Designing a minibinder against a DUF4365 domain-containing protein

The target is a DUF4365 domain-containing protein from Gammaproteobacteria. All structures and binding outcomes described here come from computer prediction, not from measurement.

Target sequence: MPQYKRKRRTRELMIADLSTNHIEYFALKAGFSIEKLEVDYGYDVRLYTYNNDGEFENGTIYFQLKATDNIDQYRLKSGGFSFPIEKKHLETWLKEIEPVILILFDAQEEKAYWVYLQLYFEQQNIFFDAIQTERFSVHLNEVVDVDAIRKWRNYKNSLFSQLYGHIKRHV

Starting binder: MKEELLEALGGTPEEAAAVLKELAKDDDKVKEVVQAIDDPEDLAKISFYAQAFLSESAAQKYEEIIIQ

A model of the two together, with the target as the first chain:
Amino acid sequence: MPQYKRKRRTRELMIADLSTNHIEYFALKAGFSIEKLEVDYGYDVRLYTYNNDGEFENGTIYFQLKATDNIDQYRLKSGGFSFPIEKKHLETWLKEIEPVILILFDAQEEKAYWVYLQLYFEQQNIFFDAIQTERFSVHLNEVVDVDAIRKWRNYKNSLFSQLYGHIKRHV
Amino acid sequence: MKEELLEALGGTPEEAAAVLKELAKDDDKVKEVVQAIDDPEDLAKISFYAQAFLSESAAQKYEEIIIQ
């Protein structure tokens, strides 16, 4: 009874592409650029930044994009959003040295919200290994805009400034 | 109590977790206390500590109350 069906450009694929476009728009407005990652190791997009003279800055910011047509299912009574993440994916992201930003894109209102995952956990002084649940919900209270893009740059630059001269390449 | 929980959220994670664990034993009390909390930062801490230290079912009780 199953019929062969040709591949489809689903609504899910469309809103995923719209979420990438949304992030790229703000990155371009800030004078920066993104790369869509071809190899899927848990990140969708990487952000590259440049100083005021247009010179490349070392380090990047990784993004995981989640797009939805029904953002209300995640809405908190306080006005932000709660988004559940599988523990195994969270493990990969939290162990990343470079910043990892989770993006929740409202495809209906064309707005995105964000959380810096490593900082979210660091602020509570709890390491991932203490987590007991199979899924962990993080709260997103910040709107993506050009100021958010510049804030992400500052996170990355501050991190790289702290790391400079403190890492041995060969043991 | 709401006041006890809010005070514990300002302390160590272990102190907050202990209060959340006791509160979760009474479904009506947990709903009453958490529904009275409106500060997004306090709600995020409740969610975080419940998920970090409590059982998955107990943590879900808290999250369901916080979600509209």

The starting design is a helical, 68-residue minibinder; any residue numbered above 68 belongs to the target. Binder helix 4 lays Phe48 against the target's Tyr120, Phe121, Gln124, Ile126 and Phe136. Ser47 and, from helix 5, Glu63 hydrogen-bond to His139 on a target strand, while several binder backbone groups meet Lys77 in a target loop. Each design is compared with the parent sequence, the best one so far.

1. What does A44R, in helix 4, do to the complex?

Prediction: It is a far better predicted binder. Ala44 rests only on the target's His139. Arg44 keeps that contact, lies against Tyr120 and hydrogen-bonds to Gln124. Its long chain and polar tip probably suit this mixed aromatic and polar surface, outweighing some packing lost elsewhere at Ile126 and Leu76. A44R enters the parent sequence.

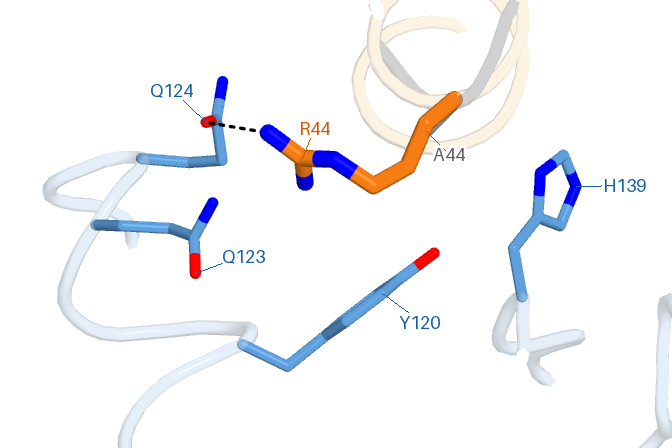
A44R (old side chain gray, new one orange) with target residues Tyr120, Gln124 and His139 in blue. Dashes in these pictures mark polar contacts in a single prediction; the text goes by what most predictions agree on, which may be fewer bonds.

2. How does Q51G/E63D, spanning helices 4 and 5, fare?

Prediction: Predicted affinity decreases. Gly51 gives up glutamine's packing on the target's Phe136 and Ser137. Asp63 bonds to Ser137 instead of Ser82 and His139, perhaps for lack of reach. Either shortening could be responsible, and neither is kept.

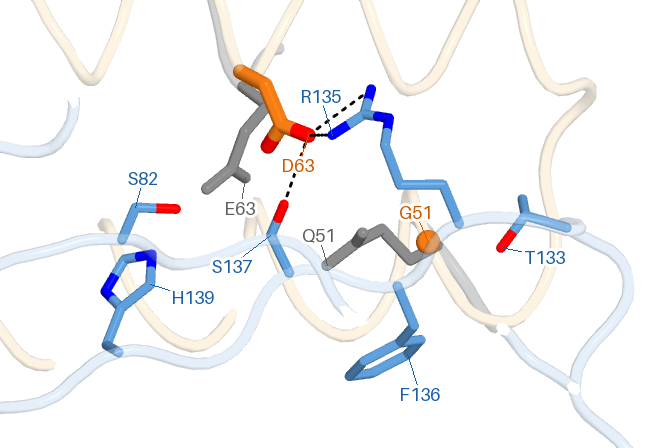
Q51G/E63D with target residues Ser82, Phe136, Ser137 and His139.

3. What follows from Q51W alone?

Prediction: It is predicted to be tolerated, with no clear gain. Trp51 spreads across the target's Thr133, Arg135, Phe136 and Ser137 but forfeits glutamine's hydrogen bond to the Ser137 backbone. Added surface may simply offset lost bonding. The parent sequence stands.

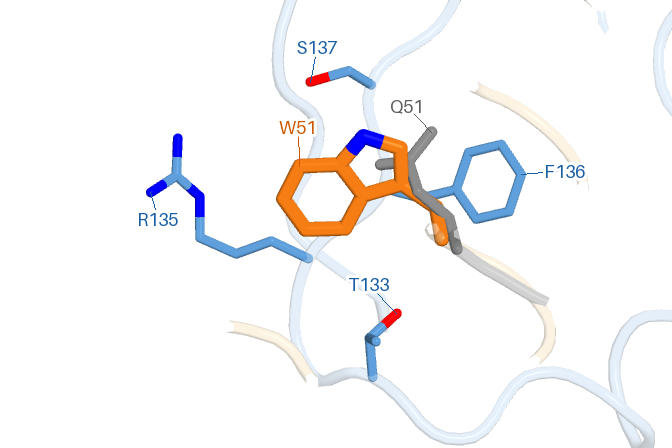
Q51W with target residues Thr133, Arg135, Phe136 and Ser137.

4. What is the effect of V34Q/Q68D, in helix 3 and at the C-terminus?

Prediction: The pair is predicted to destabilize the complex greatly. Both positions keep their backbone bonds, to the target's Lys77 and Arg75 respectively. However, Asp68 leans on Lys77 where glutamine leaned on Arg75, and Gln35 loses its bond to Lys77. These modest shifts do not fully explain so large a drop. Both replacements are discarded.

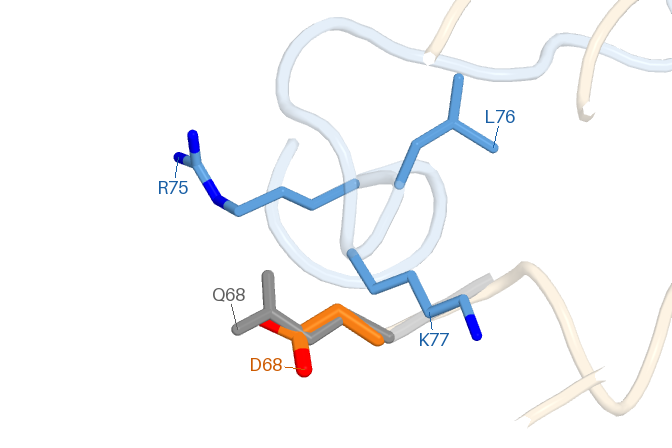
Q68D with target residues Arg75, Leu76 and Lys77.

5. Where does A52V/Y62F, in helices 4 and 5, rank?

Prediction: It comes out ahead in the prediction. Ala52 only grazes the target, whereas Val52 settles against Ile126 and Phe136, as Pro13 and Phe53 leave Ile126. A larger nonpolar group plausibly fills this hydrophobic spot better. Position 62 has no lasting target contact with either residue, but could matter through the binder's fold, so the credit cannot be divided. Both join the parent sequence.

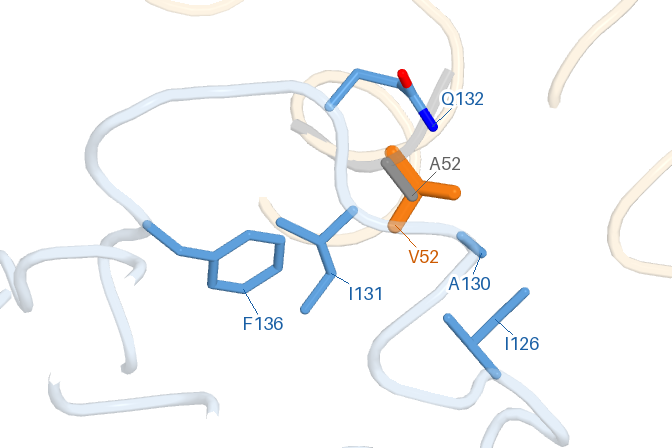
A52V with target residues Ile126, Ala130 and Phe136.

6. What happens with I37V/I65L, in the loop before helix 4 and in helix 5?

Prediction: Predicted affinity is essentially unchanged. Position 37 still bonds to the target's Lys77 through its backbone, which valine supplies as well as isoleucine. Position 65 only brushes Lys77 in either form. Neither is adopted.

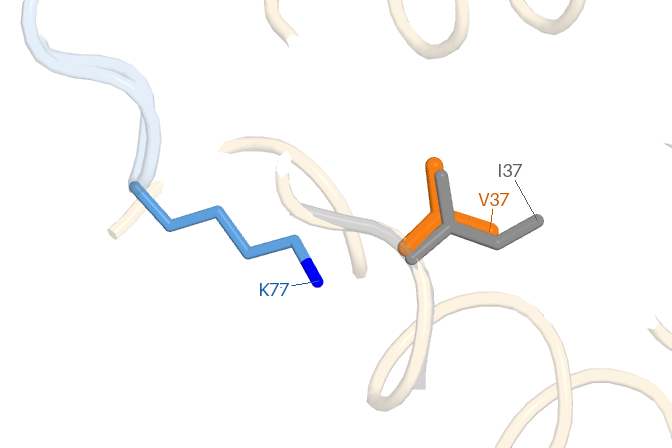
I37V with target residue Lys77.

7. How does K45I/E56N, in helices 4 and 5, compare?

Prediction: It is a poorer predicted binder. Position 45 stays at the fringe of the target's Gln124. Asn56 still touches Thr133 but lacks glutamate's hydrogen bond to the Glu134 backbone, and Leu43 and Ile66 lose contacts with Lys77. The shorter, neutral side chain may be the cause, though it is not tested alone. The parent sequence is retained.

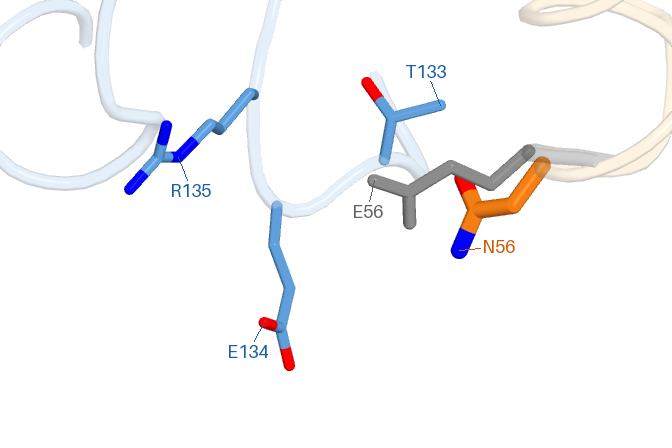
E56N with target residues Thr133, Glu134 and Arg135.

8. What does F48M, in the middle of helix 4, bring?

Prediction: It is predicted to be tolerated. Met48 keeps the target's Tyr120, Phe121 and Gln124 but lets go of Ile126 and Phe136. Elsewhere, Arg44 and Glu56 each lose a hydrogen bond, while Asp38 gains a salt bridge to Lys77. A flexible hydrophobic chain apparently can stand in for the ring, but without a gain Phe48 stays.

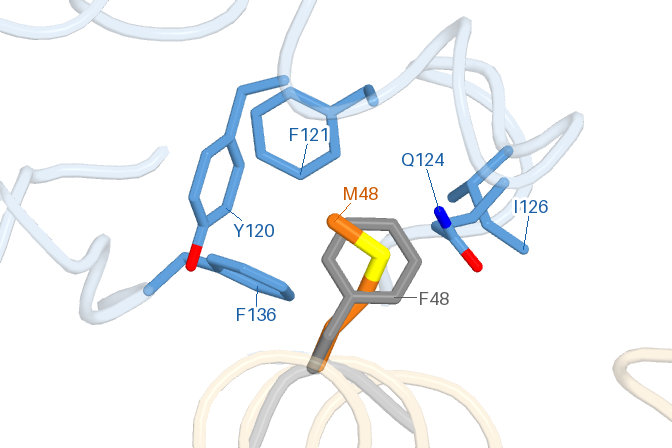
F48M with target residues Tyr120, Phe121, Gln124, Ile126 and Phe136.

9. What comes of E56L/E63P, both in helix 5?

Prediction: The pair is predicted to be severely damaging. The model cannot place this binder reliably, so new contacts are unknown. Leucine cannot make Glu56's bond to the target's Glu134 backbone. Proline removes the carboxylate that bonds to Ser82 and His139, and may bend the helix. Neither is carried forward.

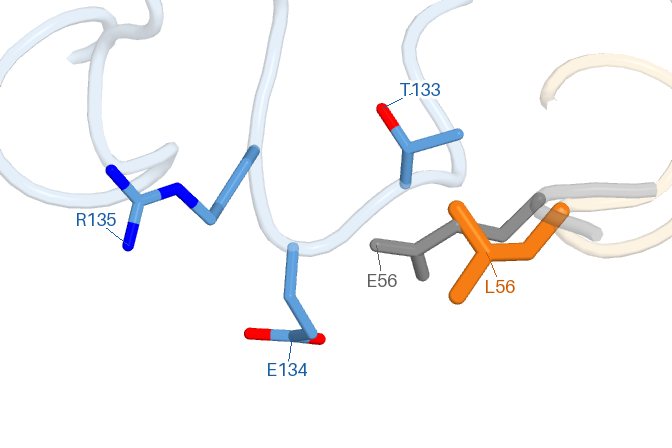
E56L, laid onto the parent sequence's pose, with target residues Thr133, Glu134 and Arg135.

10. How does the complex respond to S47G/F48P, neighbors in helix 4?

Prediction: Predicted affinity decreases sharply. Gly47 loses serine's hydrogen bond to the target's His139. Pro48 touches only His139, abandoning the patch around Phe121, and several contacts with Lys77 vanish. Both residues are poor helix formers, so distortion probably adds to the direct losses. The design is set aside.

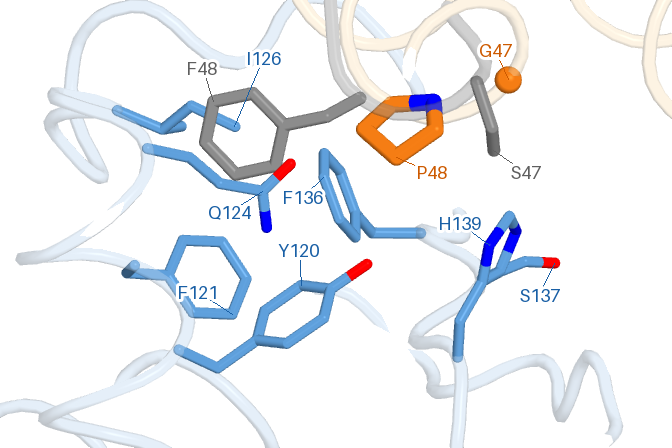
S47G/F48P with target residues Tyr120, Phe121, Phe136 and His139.

11. What is the result of Q51W/E64D, in helices 4 and 5?

Prediction: The pair is predicted to stabilize the complex. Trp51 again covers the target's Thr133, Arg135, Phe136 and Ser137, while position 64 has no persistent contact before or after. Arg135 now also forms a salt bridge with Glu56 and a hydrogen bond with Gln60, perhaps positioned by the indole ring. Since Q51W was neutral in design 3, the gain may depend on E64D or on the intervening A52V/Y62F. Both replacements enter the parent sequence.

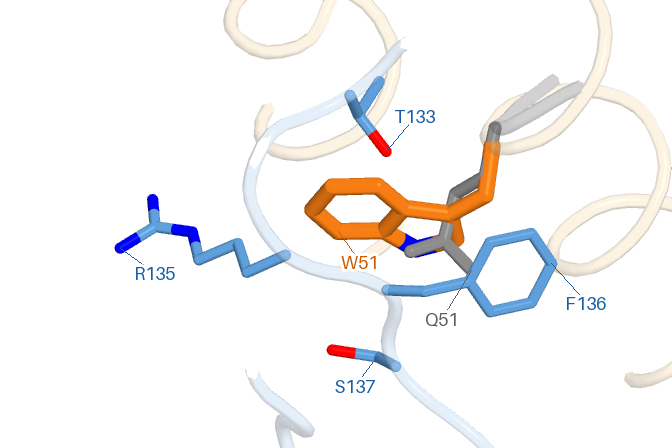
Q51W with target residues Thr133, Arg135, Phe136 and Ser137.

12. How does K45F/E63T, in helices 4 and 5, perform?

Prediction: It comes out far behind in the prediction. No dependable binding arrangement emerges. Lys45 hardly meets the target, whereas Glu63 bonds to Ser82 and His139, which short threonine is unlikely to match. That makes E63T a suspect, though K45F cannot be cleared. Both are dropped.

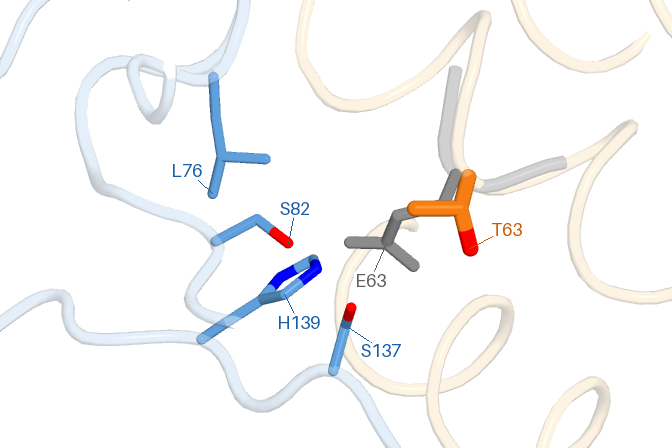
E63T, laid onto the parent sequence's pose, with target residues Ser82, Ser137 and His139.

13. What does S47R/Q60P, in the same two helices, do?

Prediction: It is a much poorer predicted binder. Its placement is too uncertain to read contacts from. Arginine may be too bulky where Ser47 fits against the target's His139, and proline both removes Gln60's bond to Arg135 and probably strains helix 5. The parent sequence remains.

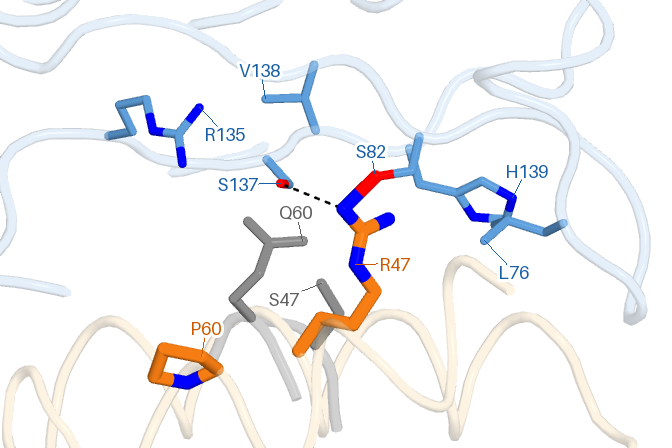
S47R/Q60P with target residues Arg135, Ser137 and His139.

14. What follows from K45R/E56K, again in helices 4 and 5?

Prediction: The pair is predicted to destabilize the complex substantially. Arg45, like lysine, only skims the target's Gln124. Lys56 forms a salt bridge with Glu134 but surrenders glutamate's contacts with Thr133, Arg135 and the Glu134 backbone. Ile37 and Leu43 also disengage from Lys77. The new ion pair seems a poor substitute for the old network, although K45R may contribute. Neither is kept.

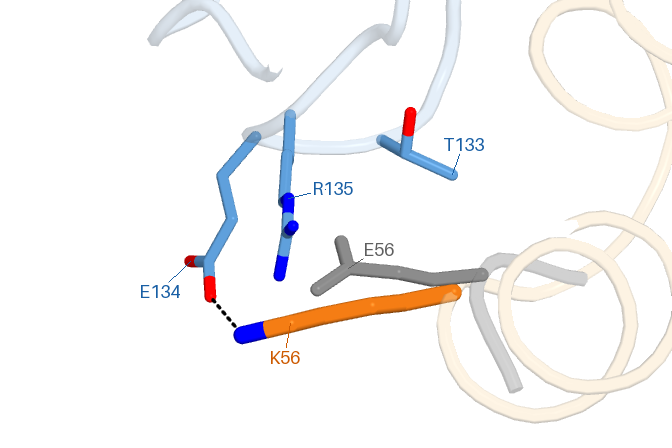
E56K with target residues Thr133, Glu134 and Arg135.

15. What is the effect of Q35V, in helix 3?

Prediction: It is predicted to be neutral. Position 35 bonds to the target's Lys77 through its backbone in both forms, so the side chain probably matters little. Gln35 stays.

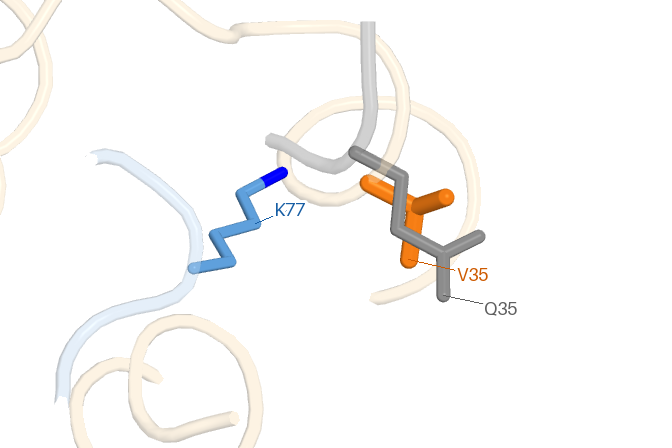
Q35V with target residue Lys77.

16. Where does V34A/F48M, in helices 3 and 4, rank?

Prediction: It comes out level in the prediction. Ala34 preserves the backbone bond to the target's Lys77. Met48 keeps all of phenylalanine's partners except Phe136, and Asp38 again pairs with Lys77, which may compensate. The parent sequence is unchanged.

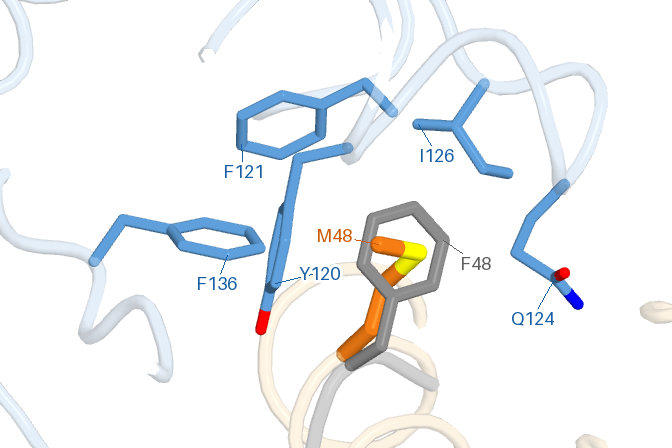
F48M with target residues Tyr120, Phe121, Gln124, Ile126 and Phe136.

17. What happens with I66R, near the end of helix 5?

Prediction: It is predicted to be highly damaging. Ile66 nestles against the target's Leu76 and shares a backbone hydrogen bond with Lys77. Arg66 only grazes Arg75 and Leu76, and Val34, Ile37 and Leu43 all lose Lys77. A positive charge probably fits badly beside a leucine flanked by two basic residues. Ile66 is retained.

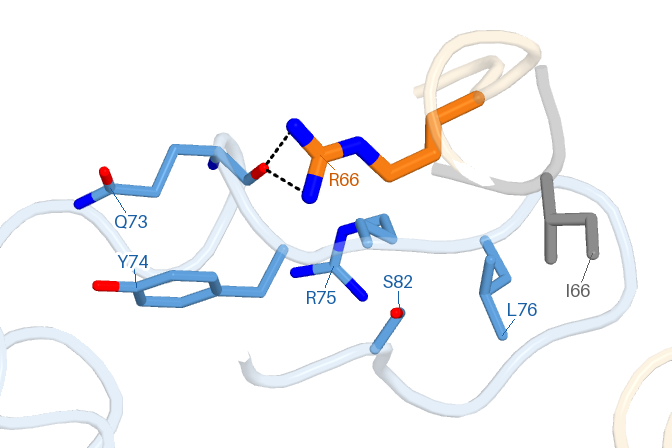
I66R with target residues Arg75 and Leu76, the old binder laid onto the new pose.

The best sequence overall is design 11, which carries A44R/Q51W/A52V/Y62F/E64D. It is a far better predicted binder than the starting design, and its interface is modelled with confidence.

Final binder: MKEELLEALGGTPEEAAAVLKELAKDDDKVKEVVQAIDDPEDLRKISFYAWVFLSESAAQKFEDIIIQ

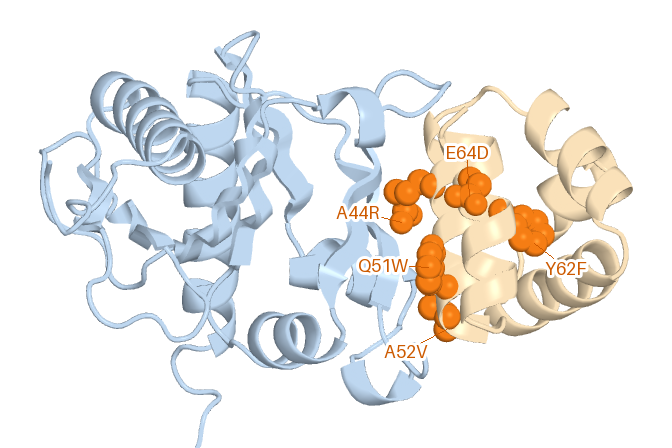
The final complex, with the target pale blue, the binder pale orange and side chains that differ from the start as orange spheres.

For this target, the predictions favor a hydrophobic center on binder helix 4: phenylalanine or methionine at 48 and, as part of a paired change, valine at 52, facing the target patch around Phe121, Ile126 and Phe136. Arginine at 44, against Tyr120 and His139, gives the clearest single gain. Tryptophan at 51 fits over Arg135 and Phe136, though it shows no benefit alone.

Around this center, the favored design keeps Ser47 and Glu63 bonded to the target's His139, and Glu56 and Gln60 bonded to Arg135. Every design that replaces one of these four is predicted to bind worse, although always with a second replacement present. At the target's Leu76 and Lys77, the predictions favor nonpolar Ile66 and intact backbone bonds from positions 34, 35 and 37, where some small nonpolar replacements are tolerated. They argue against arginine at 66 and, less directly, against proline or glycine within the interface helices and against shortening or reversing the charge of the glutamates at 56 and 63.